A minibinder against a Saccharibacillus MmcQ/YjbR family protein

The surface covered by the binder was a stretch of β-strands on the target, an MmcQ/YjbR family DNA-binding protein from Saccharibacillus, together with neighbouring loops and a helical segment. It mixed aromatic and aliphatic side chains with charged ones. The 63-residue binder met it mainly through its second and third helices. All structures and outcomes here were computed predictions, and none was confirmed by experiment.

Target sequence: MTDEWIRETCLELPGTEAFLKEEWGSLLYRIGGKYFAMRGTDNEGRQILTLKCDPRLAEEYRERYAQIVPGYYSNKSHWNSVLLEQGGLEPEFLRGMIRHSYELVRGGLTKKLRDELPPLPETS

Starting binder sequence: MSREEREERAKERLKQRLIRKGLREIAENGRLSAETISQILMFMMEYGEEEDDEEIERELYGR

Modelled complex:
Amino acid sequence: MTDEWIRETCLELPGTEAFLKEEWGSLLYRIGGKYFAMRGTDNEGRQILTLKCDPRLAEEYRERYAQIVPGYYSNKSHWNSVLLEQGGLEPEFLRGMIRHSYELVRGGLTKKLRDELPPLPETS
Amino acid sequence: MSREEREERAKERLKQRLIRKGLREIAENGRLSAETISQILMFMMEYGEEEDDEEIERELYGR
Repeated sequence: MTDEWIRETCLELPGTEAFLKEEWGSLLYRIGGKYFAMRGTDNEGRQILTLKCDPRLAEEYRERYAQIVPGYYSNKSHWNSVLLEQGGLEPEFLRGMIRHSYELVRGGLTKKLRDELPPLPETS
Repeated sequence: MSREEREERAKERLKQRLIRKGLREIAENGRLSAETISQILMFMMEYGEEEDDEEIERELYGR
């Protein structure tokens, strides 16, 4: 997956904004003022996409996929980082991870904010 | 103390710890380490408040 594909996949989710933090070397994607995806570099120089994930599913992914590691320096089990340079994840699997993160973060917004957003498209 | 108050205090303590760590690194090395940058990014991802982000940027980058 290219950076353009990641950008397009994040931005197709309703209400998503991209926010460049140049001083931190990262491009962040948010819904309702809350971030659900971070494209950046970890402390070892690896290219990552960090996403929120249900804690049990996040642990399963880390055990099953070498490309999925704990969210860097988080003591919360609900953040995973995808190591982008290795490859080996199917595009539709990563799209599902991105949508999962978006849905978790959107679900934590106030009802007023959620009611102002377009409805989520159904997945096939 | 309510659950929300405990969570806010824990967030505030972590934020201040990261700011102190960053200020020490700037004083000693002239820049933030990659470790501290990553920790700050994860703080922003977890807590995501504009006011906290602005405070961190002001303290560490002099805005």

Each candidate was built on the best design so far, called the parent, and compared with it. Changes always refer to the binder.

The first candidate carried p.Ile56Asn in helix 3, where isoleucine had rested against the target's Trp24. It was predicted to underperform the parent. Asn56 found no lasting partner, and the binder's Met44 and Glu57 also stopped packing on Trp24. A small polar amide was probably poor cover for the indole ring, and new contacts from the binder's Glu49 to target Arg30 and Tyr35 did not compensate.

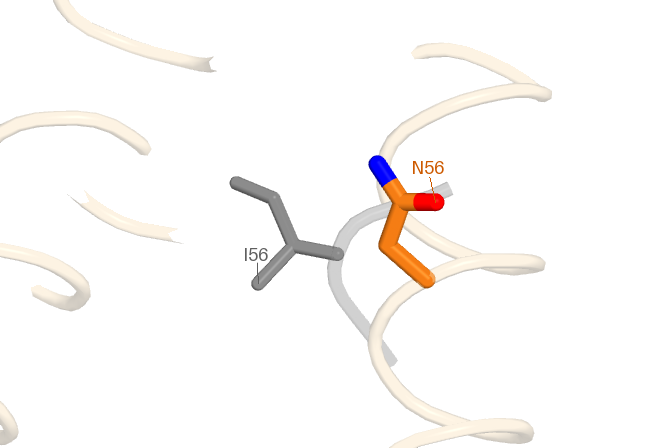
The site of p.Ile56Asn, with the old binder laid onto the new pose, the old side chain gray and the new one orange; target residues, blue in close-ups, were too distant to draw. These views use one predicted model apiece and draw its polar contacts as dashes; the text follows the consensus of the predictions, so the two can differ.

The next candidate paired p.Ile40Val with p.Met45Phe in helix 2. Ile40 had touched the target's Trp24, while Met45 had lain among its Leu28, Tyr35, Ala37, Met38 and Trp79. In this variant, predicted recognition of the target was far poorer. No reliable bound arrangement emerged. A rigid ring may not have fitted where flexible methionine did, though the shorter valine could also have contributed.

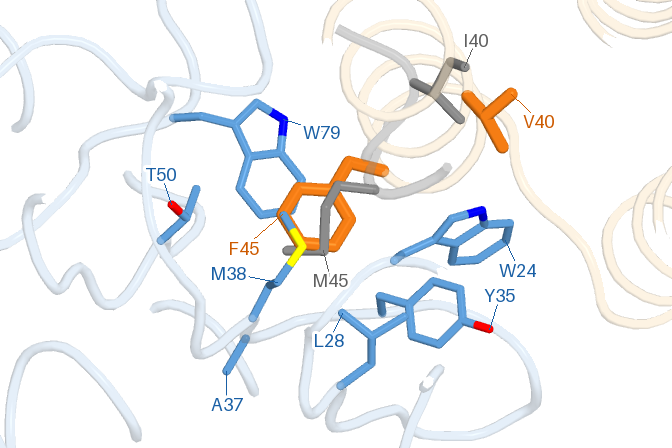
p.Met45Phe and p.Ile40Val, with target Trp24, Leu28, Tyr35, Ala37, Met38 and Trp79.

Another candidate combined p.Met42Val and p.Tyr47His in helix 2 with p.Glu57Asn in helix 3. Met42 had contacted target Thr50, Gly71, Tyr72 and Trp79, and Tyr47 had grazed Lys34 and Lys76. Glu57 had formed a salt bridge with target Lys21 and a hydrogen bond with Trp24, close to the like-charged Glu23. This binder was a weaker predicted hit than the parent. Val42 reached only target Tyr72 and Tyr73, while His47 and Asn57 made glancing contact. Losing the salt bridge was one plausible cost among several.

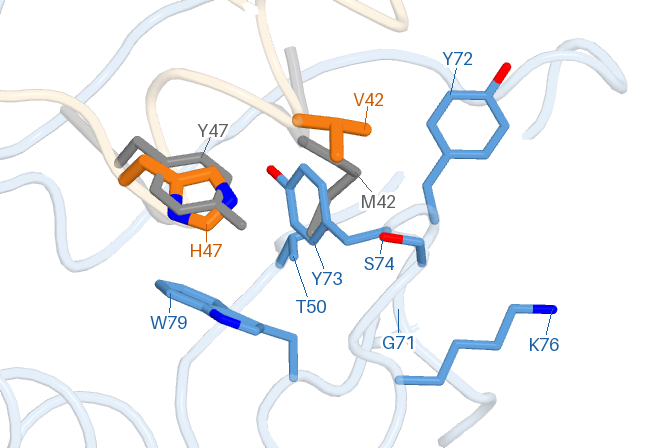
p.Met42Val and p.Tyr47His, with target Thr50, Tyr72, Tyr73, Lys76 and Trp79.

The changes p.Glu35Arg, p.Asp53Asn and p.Glu57Phe replaced three acidic residues. Glu35, in helix 2, had hydrogen-bonded to target Tyr73, and both Asp53 and Glu57, in helix 3, had paired with Lys21. Together the changes weakened predicted affinity. Arg35 had no stable partner, Asn53 merely brushed the target, and Phe57 lay against its Phe19, Lys21 and Trp24. The aromatic packing apparently could not replace the lost polar interactions.

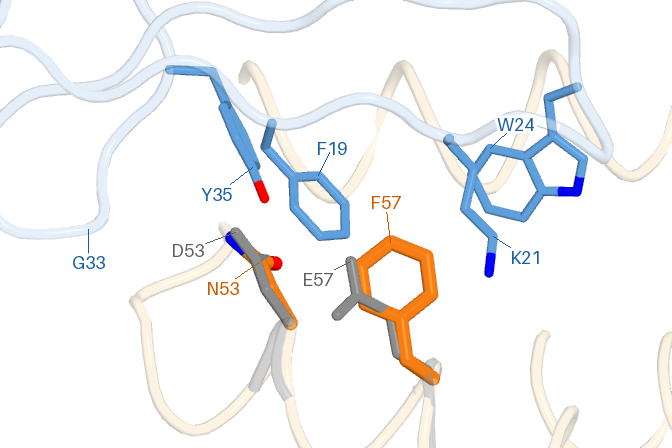
p.Glu57Phe and p.Asp53Asn, with the old binder laid onto the new pose and target Phe19, Lys21, Trp24, Gly33 and Tyr35.

The change p.Met42Leu addressed on its own the methionine that touched target Thr50, Gly71, Tyr72 and Trp79. Swapping it in left an about equally good binder in the prediction, and the parent was retained. Leucine kept Tyr72 and Trp79, suggesting that the other contacts were dispensable.

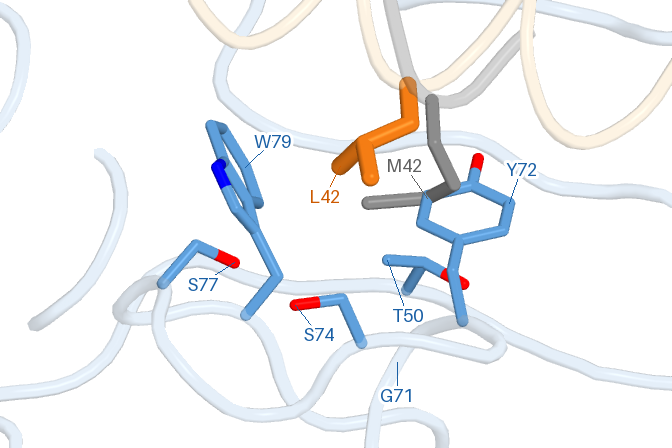
p.Met42Leu, with target Thr50, Gly71, Tyr72 and Trp79.

With p.Met42Phe, the same methionine gave way to an aromatic ring. The binder bearing it was predicted to perform like the parent, which again stayed. Phe42 lay against target Tyr73 and Ser74 instead, and the binder's Glu50 gained a salt bridge to Arg30. The position seemed to accept different sizeable hydrophobic groups.

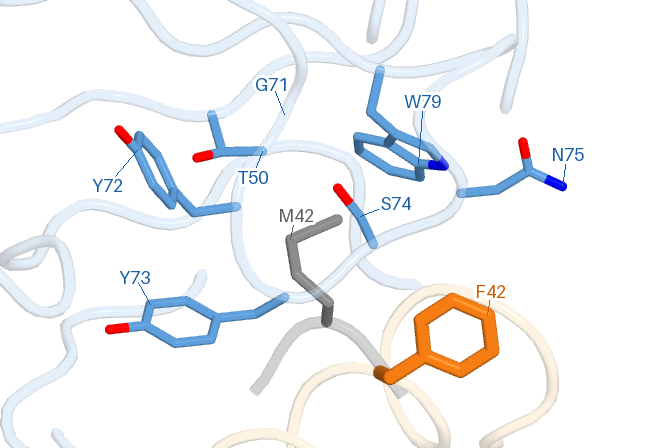
p.Met42Phe, with target Tyr72, Tyr73, Ser74 and Trp79.

A further candidate joined p.Met42Asn, at that same site, to p.Ala34Val in helix 2 and p.Tyr61Phe in helix 3. Ala34 had touched target Asn43, and Tyr61 had packed on Glu23 and Trp24 while hydrogen-bonding to the Glu23 backbone. Modelled recognition was poorer in this variant. Val34 and Phe61 preserved their packing, but phenylalanine lacked the hydroxyl for the hydrogen bond, and Asn42 touched only target Tyr73. Either loss might have mattered.

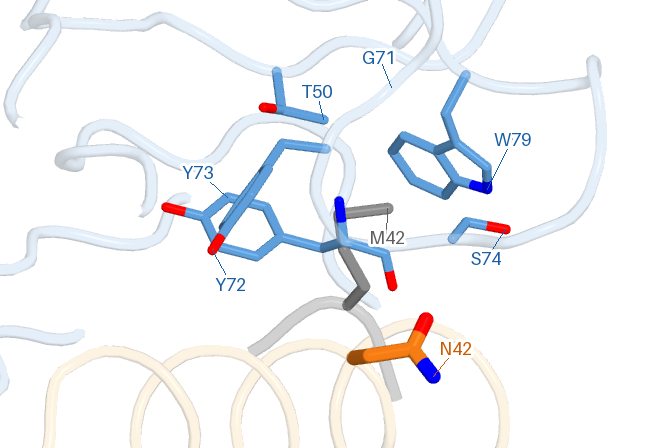
p.Met42Asn, with target Thr50, Tyr72, Tyr73 and Trp79.

Next came p.Glu46Phe in helix 2 and p.Glu49Ala in the following loop. Glu46 had packed on target Lys76 and hydrogen-bonded to His78 and Trp79, and Glu49 had made a salt bridge with Lys34. The result was a weaker predicted hit than the parent. Phe46 only skimmed Trp79 and Ala49 had no persistent contact, presumably because neither could supply the polar interactions of a carboxylate.

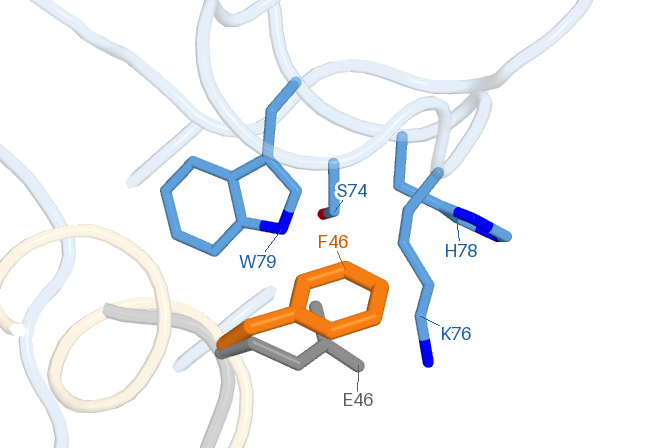
p.Glu46Phe, with target Lys76, His78 and Trp79.

The change p.Ile40Met replaced a helix 2 residue that leaned on target Trp24. It improved predicted affinity, and this candidate became the parent. Met40 still packed on Trp24, while the binder's Leu41 and Met42 gained contact with Tyr73 and its Gly48 backbone bonded to target Lys34. Other contacts were lost, so the reason was uncertain, but an unbranched chain may have let the helix settle more comfortably.

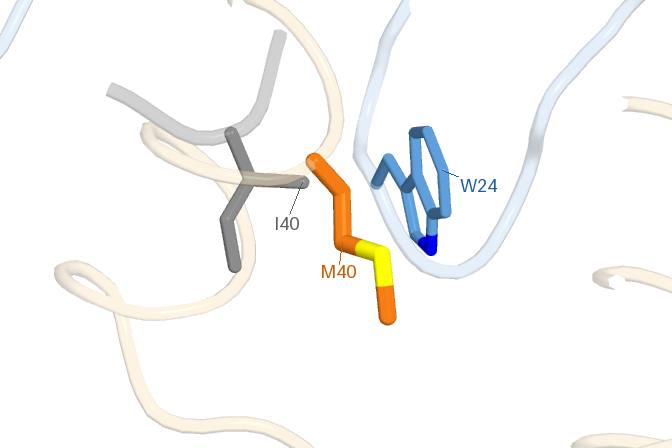
p.Ile40Met, with target Trp24.

Onto this parent went p.Ala34Lys and p.Leu41Glu in helix 2, and p.Glu50Ala in helix 3. Ala34 by then had no regular partner, and Leu41 touched target Trp24, Leu28 and Tyr73. Glu50 shared a backbone hydrogen bond with target Gly33 but sat near the like-charged Glu17. Swapping in all three gave a stronger predicted binder, which was carried forward. Lys34 hydrogen-bonded to target Thr41 and packed on Asn43. Glu41 lay against Trp24 and Met38 and hydrogen-bonded to Ser26, while Ala50 kept the backbone bond without the charge. Added polar contacts and reduced repulsion were both plausible causes, and no change could be credited alone.

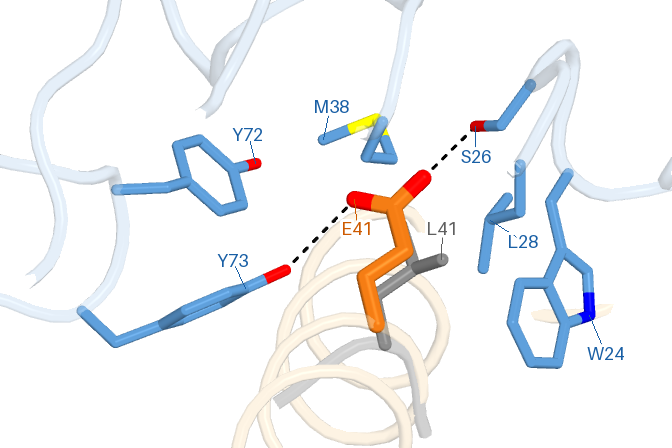
p.Leu41Glu, with target Trp24, Ser26, Leu28, Met38 and Tyr73.

The following candidate carried p.Leu32Tyr, in the loop before helix 2, and p.Met44Arg within that helix. Leu32 had only grazed target Trp24, whereas Met44 had packed on Trp24 and Tyr35. The binder bearing both was predicted to underperform the parent by a wide margin. It had no dependable docked position. Forcing a charge into a hydrophobic contact was a likely cause, although the larger tyrosine could not be excluded.

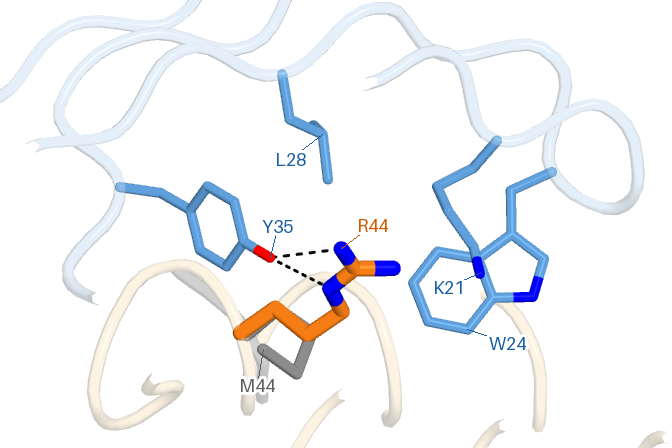
p.Met44Arg, with target Lys21, Trp24, Leu28 and Tyr35.

Another pairing, p.Met44Leu and p.Glu49Asp, altered that same methionine against target Trp24 and Tyr35, along with a loop residue that by then just brushed Gly33 and Lys34. Predicted recognition was far better in this variant, and it became the parent. Leu44 added target Leu28 to its contacts, Asp49 stayed peripheral, and the binder's Ala50 packed on Arg30 and Gly33. A closer hydrophobic fit for leucine was an appealing explanation, but the two changes were never separated.

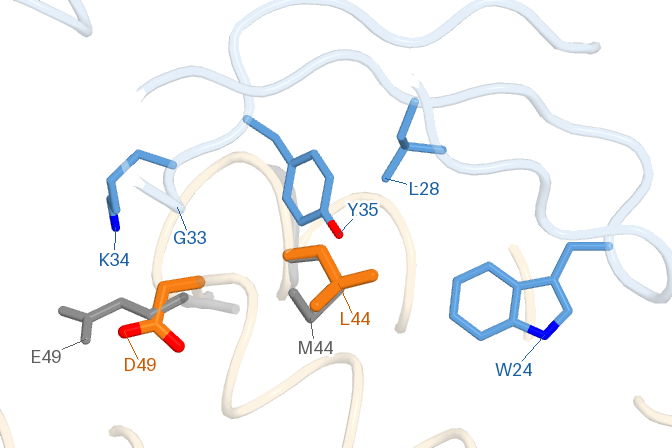
p.Met44Leu and p.Glu49Asp, with target Trp24, Leu28, Gly33, Lys34 and Tyr35.

The single change p.Glu46Met replaced the helix 2 glutamate that hydrogen-bonded to target Trp79. This binder was a much weaker predicted hit than the parent. Met46 packed on Tyr73 and Trp79 without the hydrogen bond, and the binder's Lys34 lost some of its hold on target Thr41 and Asn43. The carboxylate had probably helped to position the whole helix.

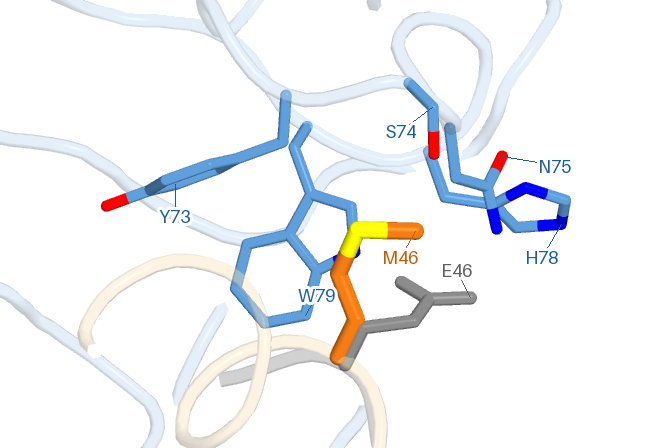
p.Glu46Met, with target Tyr73, His78 and Trp79.

Next door, p.Tyr47Trp enlarged a residue whose backbone hydrogen-bonded to target Lys34. It left predicted affinity about as it was, and was not kept. Trp47 made only faint contact with that lysine, suggesting that the side chain contributed little to the interface.

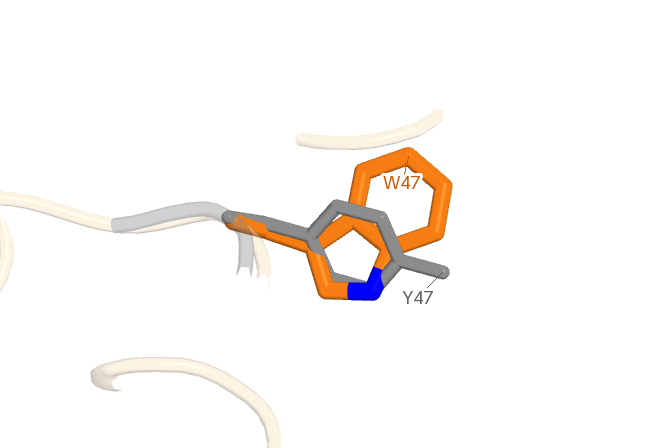
p.Tyr47Trp, with no target residue near enough to draw.

One candidate brought together p.Glu41Asn and p.Glu46Leu in helix 2 with p.Arg63His at the C-terminus. Glu41 had contacted target Trp24, Met38 and Ser26, Glu46 had bonded to Trp79, and Arg63 had formed a salt bridge with Glu23. Swapping these in left a weaker predicted binder. Asn41 preserved the glutamate's contacts, His63 hydrogen-bonded to Glu23, and Leu46 only packed on Tyr72 and Trp79. The binder's Lys34 also let go of target Thr41 and Asn43. The resemblance to p.Glu46Met pointed to position 46, without isolating it.

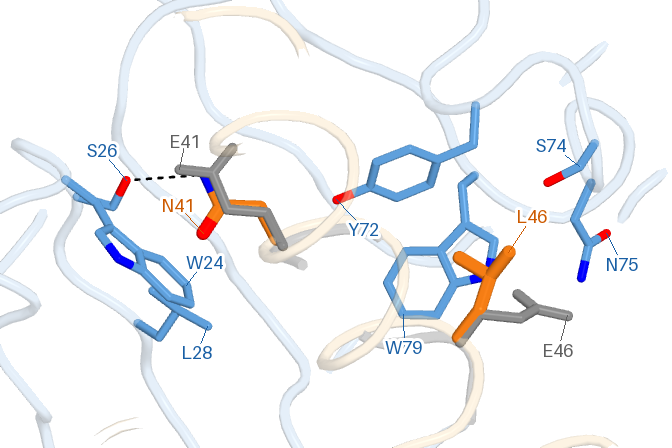
p.Glu41Asn and p.Glu46Leu, with target Trp24, Ser26, Tyr72 and Trp79.

The changes p.Lys34Asn, p.Ile37Met and p.Arg63Tyr were also tried together. In helix 2, Lys34 had engaged target Thr41 and Asn43 and Ile37 had touched Trp24, while the terminal Arg63 had paired with Glu23. The binder bearing them was predicted to underperform the parent. Met37 stayed on Trp24 and Tyr63 hydrogen-bonded to Glu23, but Asn34 scarcely reached Asn43. The shorter reach at position 34 and the lost salt bridge may both have counted.

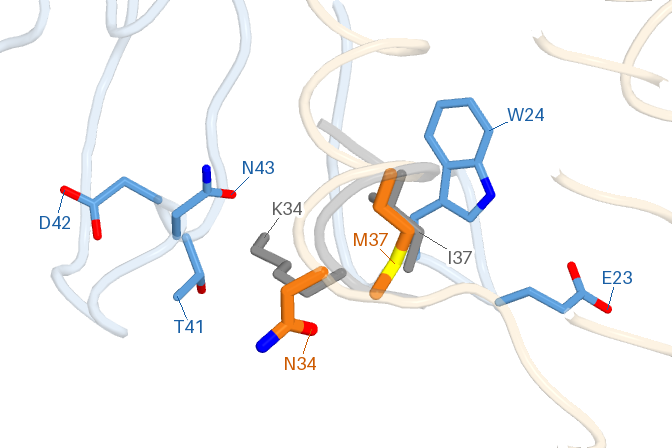
p.Lys34Asn and p.Ile37Met, with target Trp24, Thr41, Asp42 and Asn43.

The best design overall carried p.Ala34Lys, p.Ile40Met, p.Leu41Glu, p.Met44Leu, p.Glu49Asp and p.Glu50Ala. It was predicted to bind far better than the starting binder, with a confidently modelled interface.

Final binder sequence: MSREEREERAKERLKQRLIRKGLREIAENGRLSKETISQMEMFLMEYGDAEDDEEIERELYGR

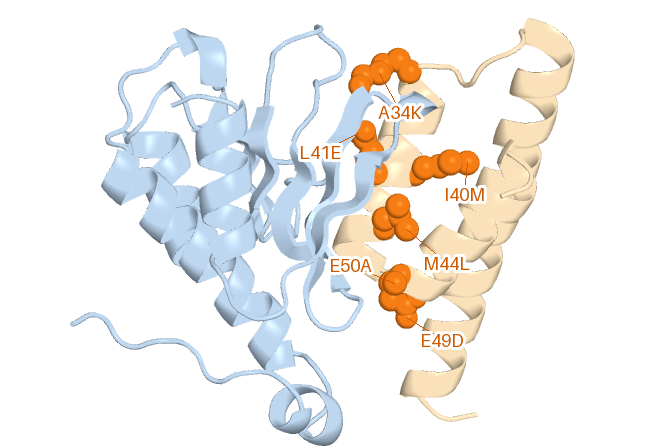
The final complex, with the target pale blue, the binder pale orange and the side chains that differed from the start as orange spheres.

The predictions favored a hydrophobic surround for the target's Trp24, supplied by the binder's Leu32, Ile37, Met40, Leu44 and Ile56. Leu44 also reached target Leu28 and Tyr35, and flexible Met45 lay among Tyr35, Ala37, Met38 and Trp79. Position 42 accepted methionine, leucine or phenylalanine, and position 47 either tyrosine or tryptophan.

Around this core, the predictions favored well-placed polar groups, above all the binder's Glu46 bonding to target Trp79. With less individual support, they favored Asp53 and Glu57 beside target Lys21, a long Lys34 reaching Thr41, a hydrogen-bonding residue at 41 facing Ser26, a small uncharged residue at 50, and Tyr61 and Arg63 beside Glu23. The clearest things to avoid were a hydrophobic replacement at 46 and a small polar one at 56. Arginine at 44 and phenylalanine at 45 were also suspect, although each was tried only alongside another change.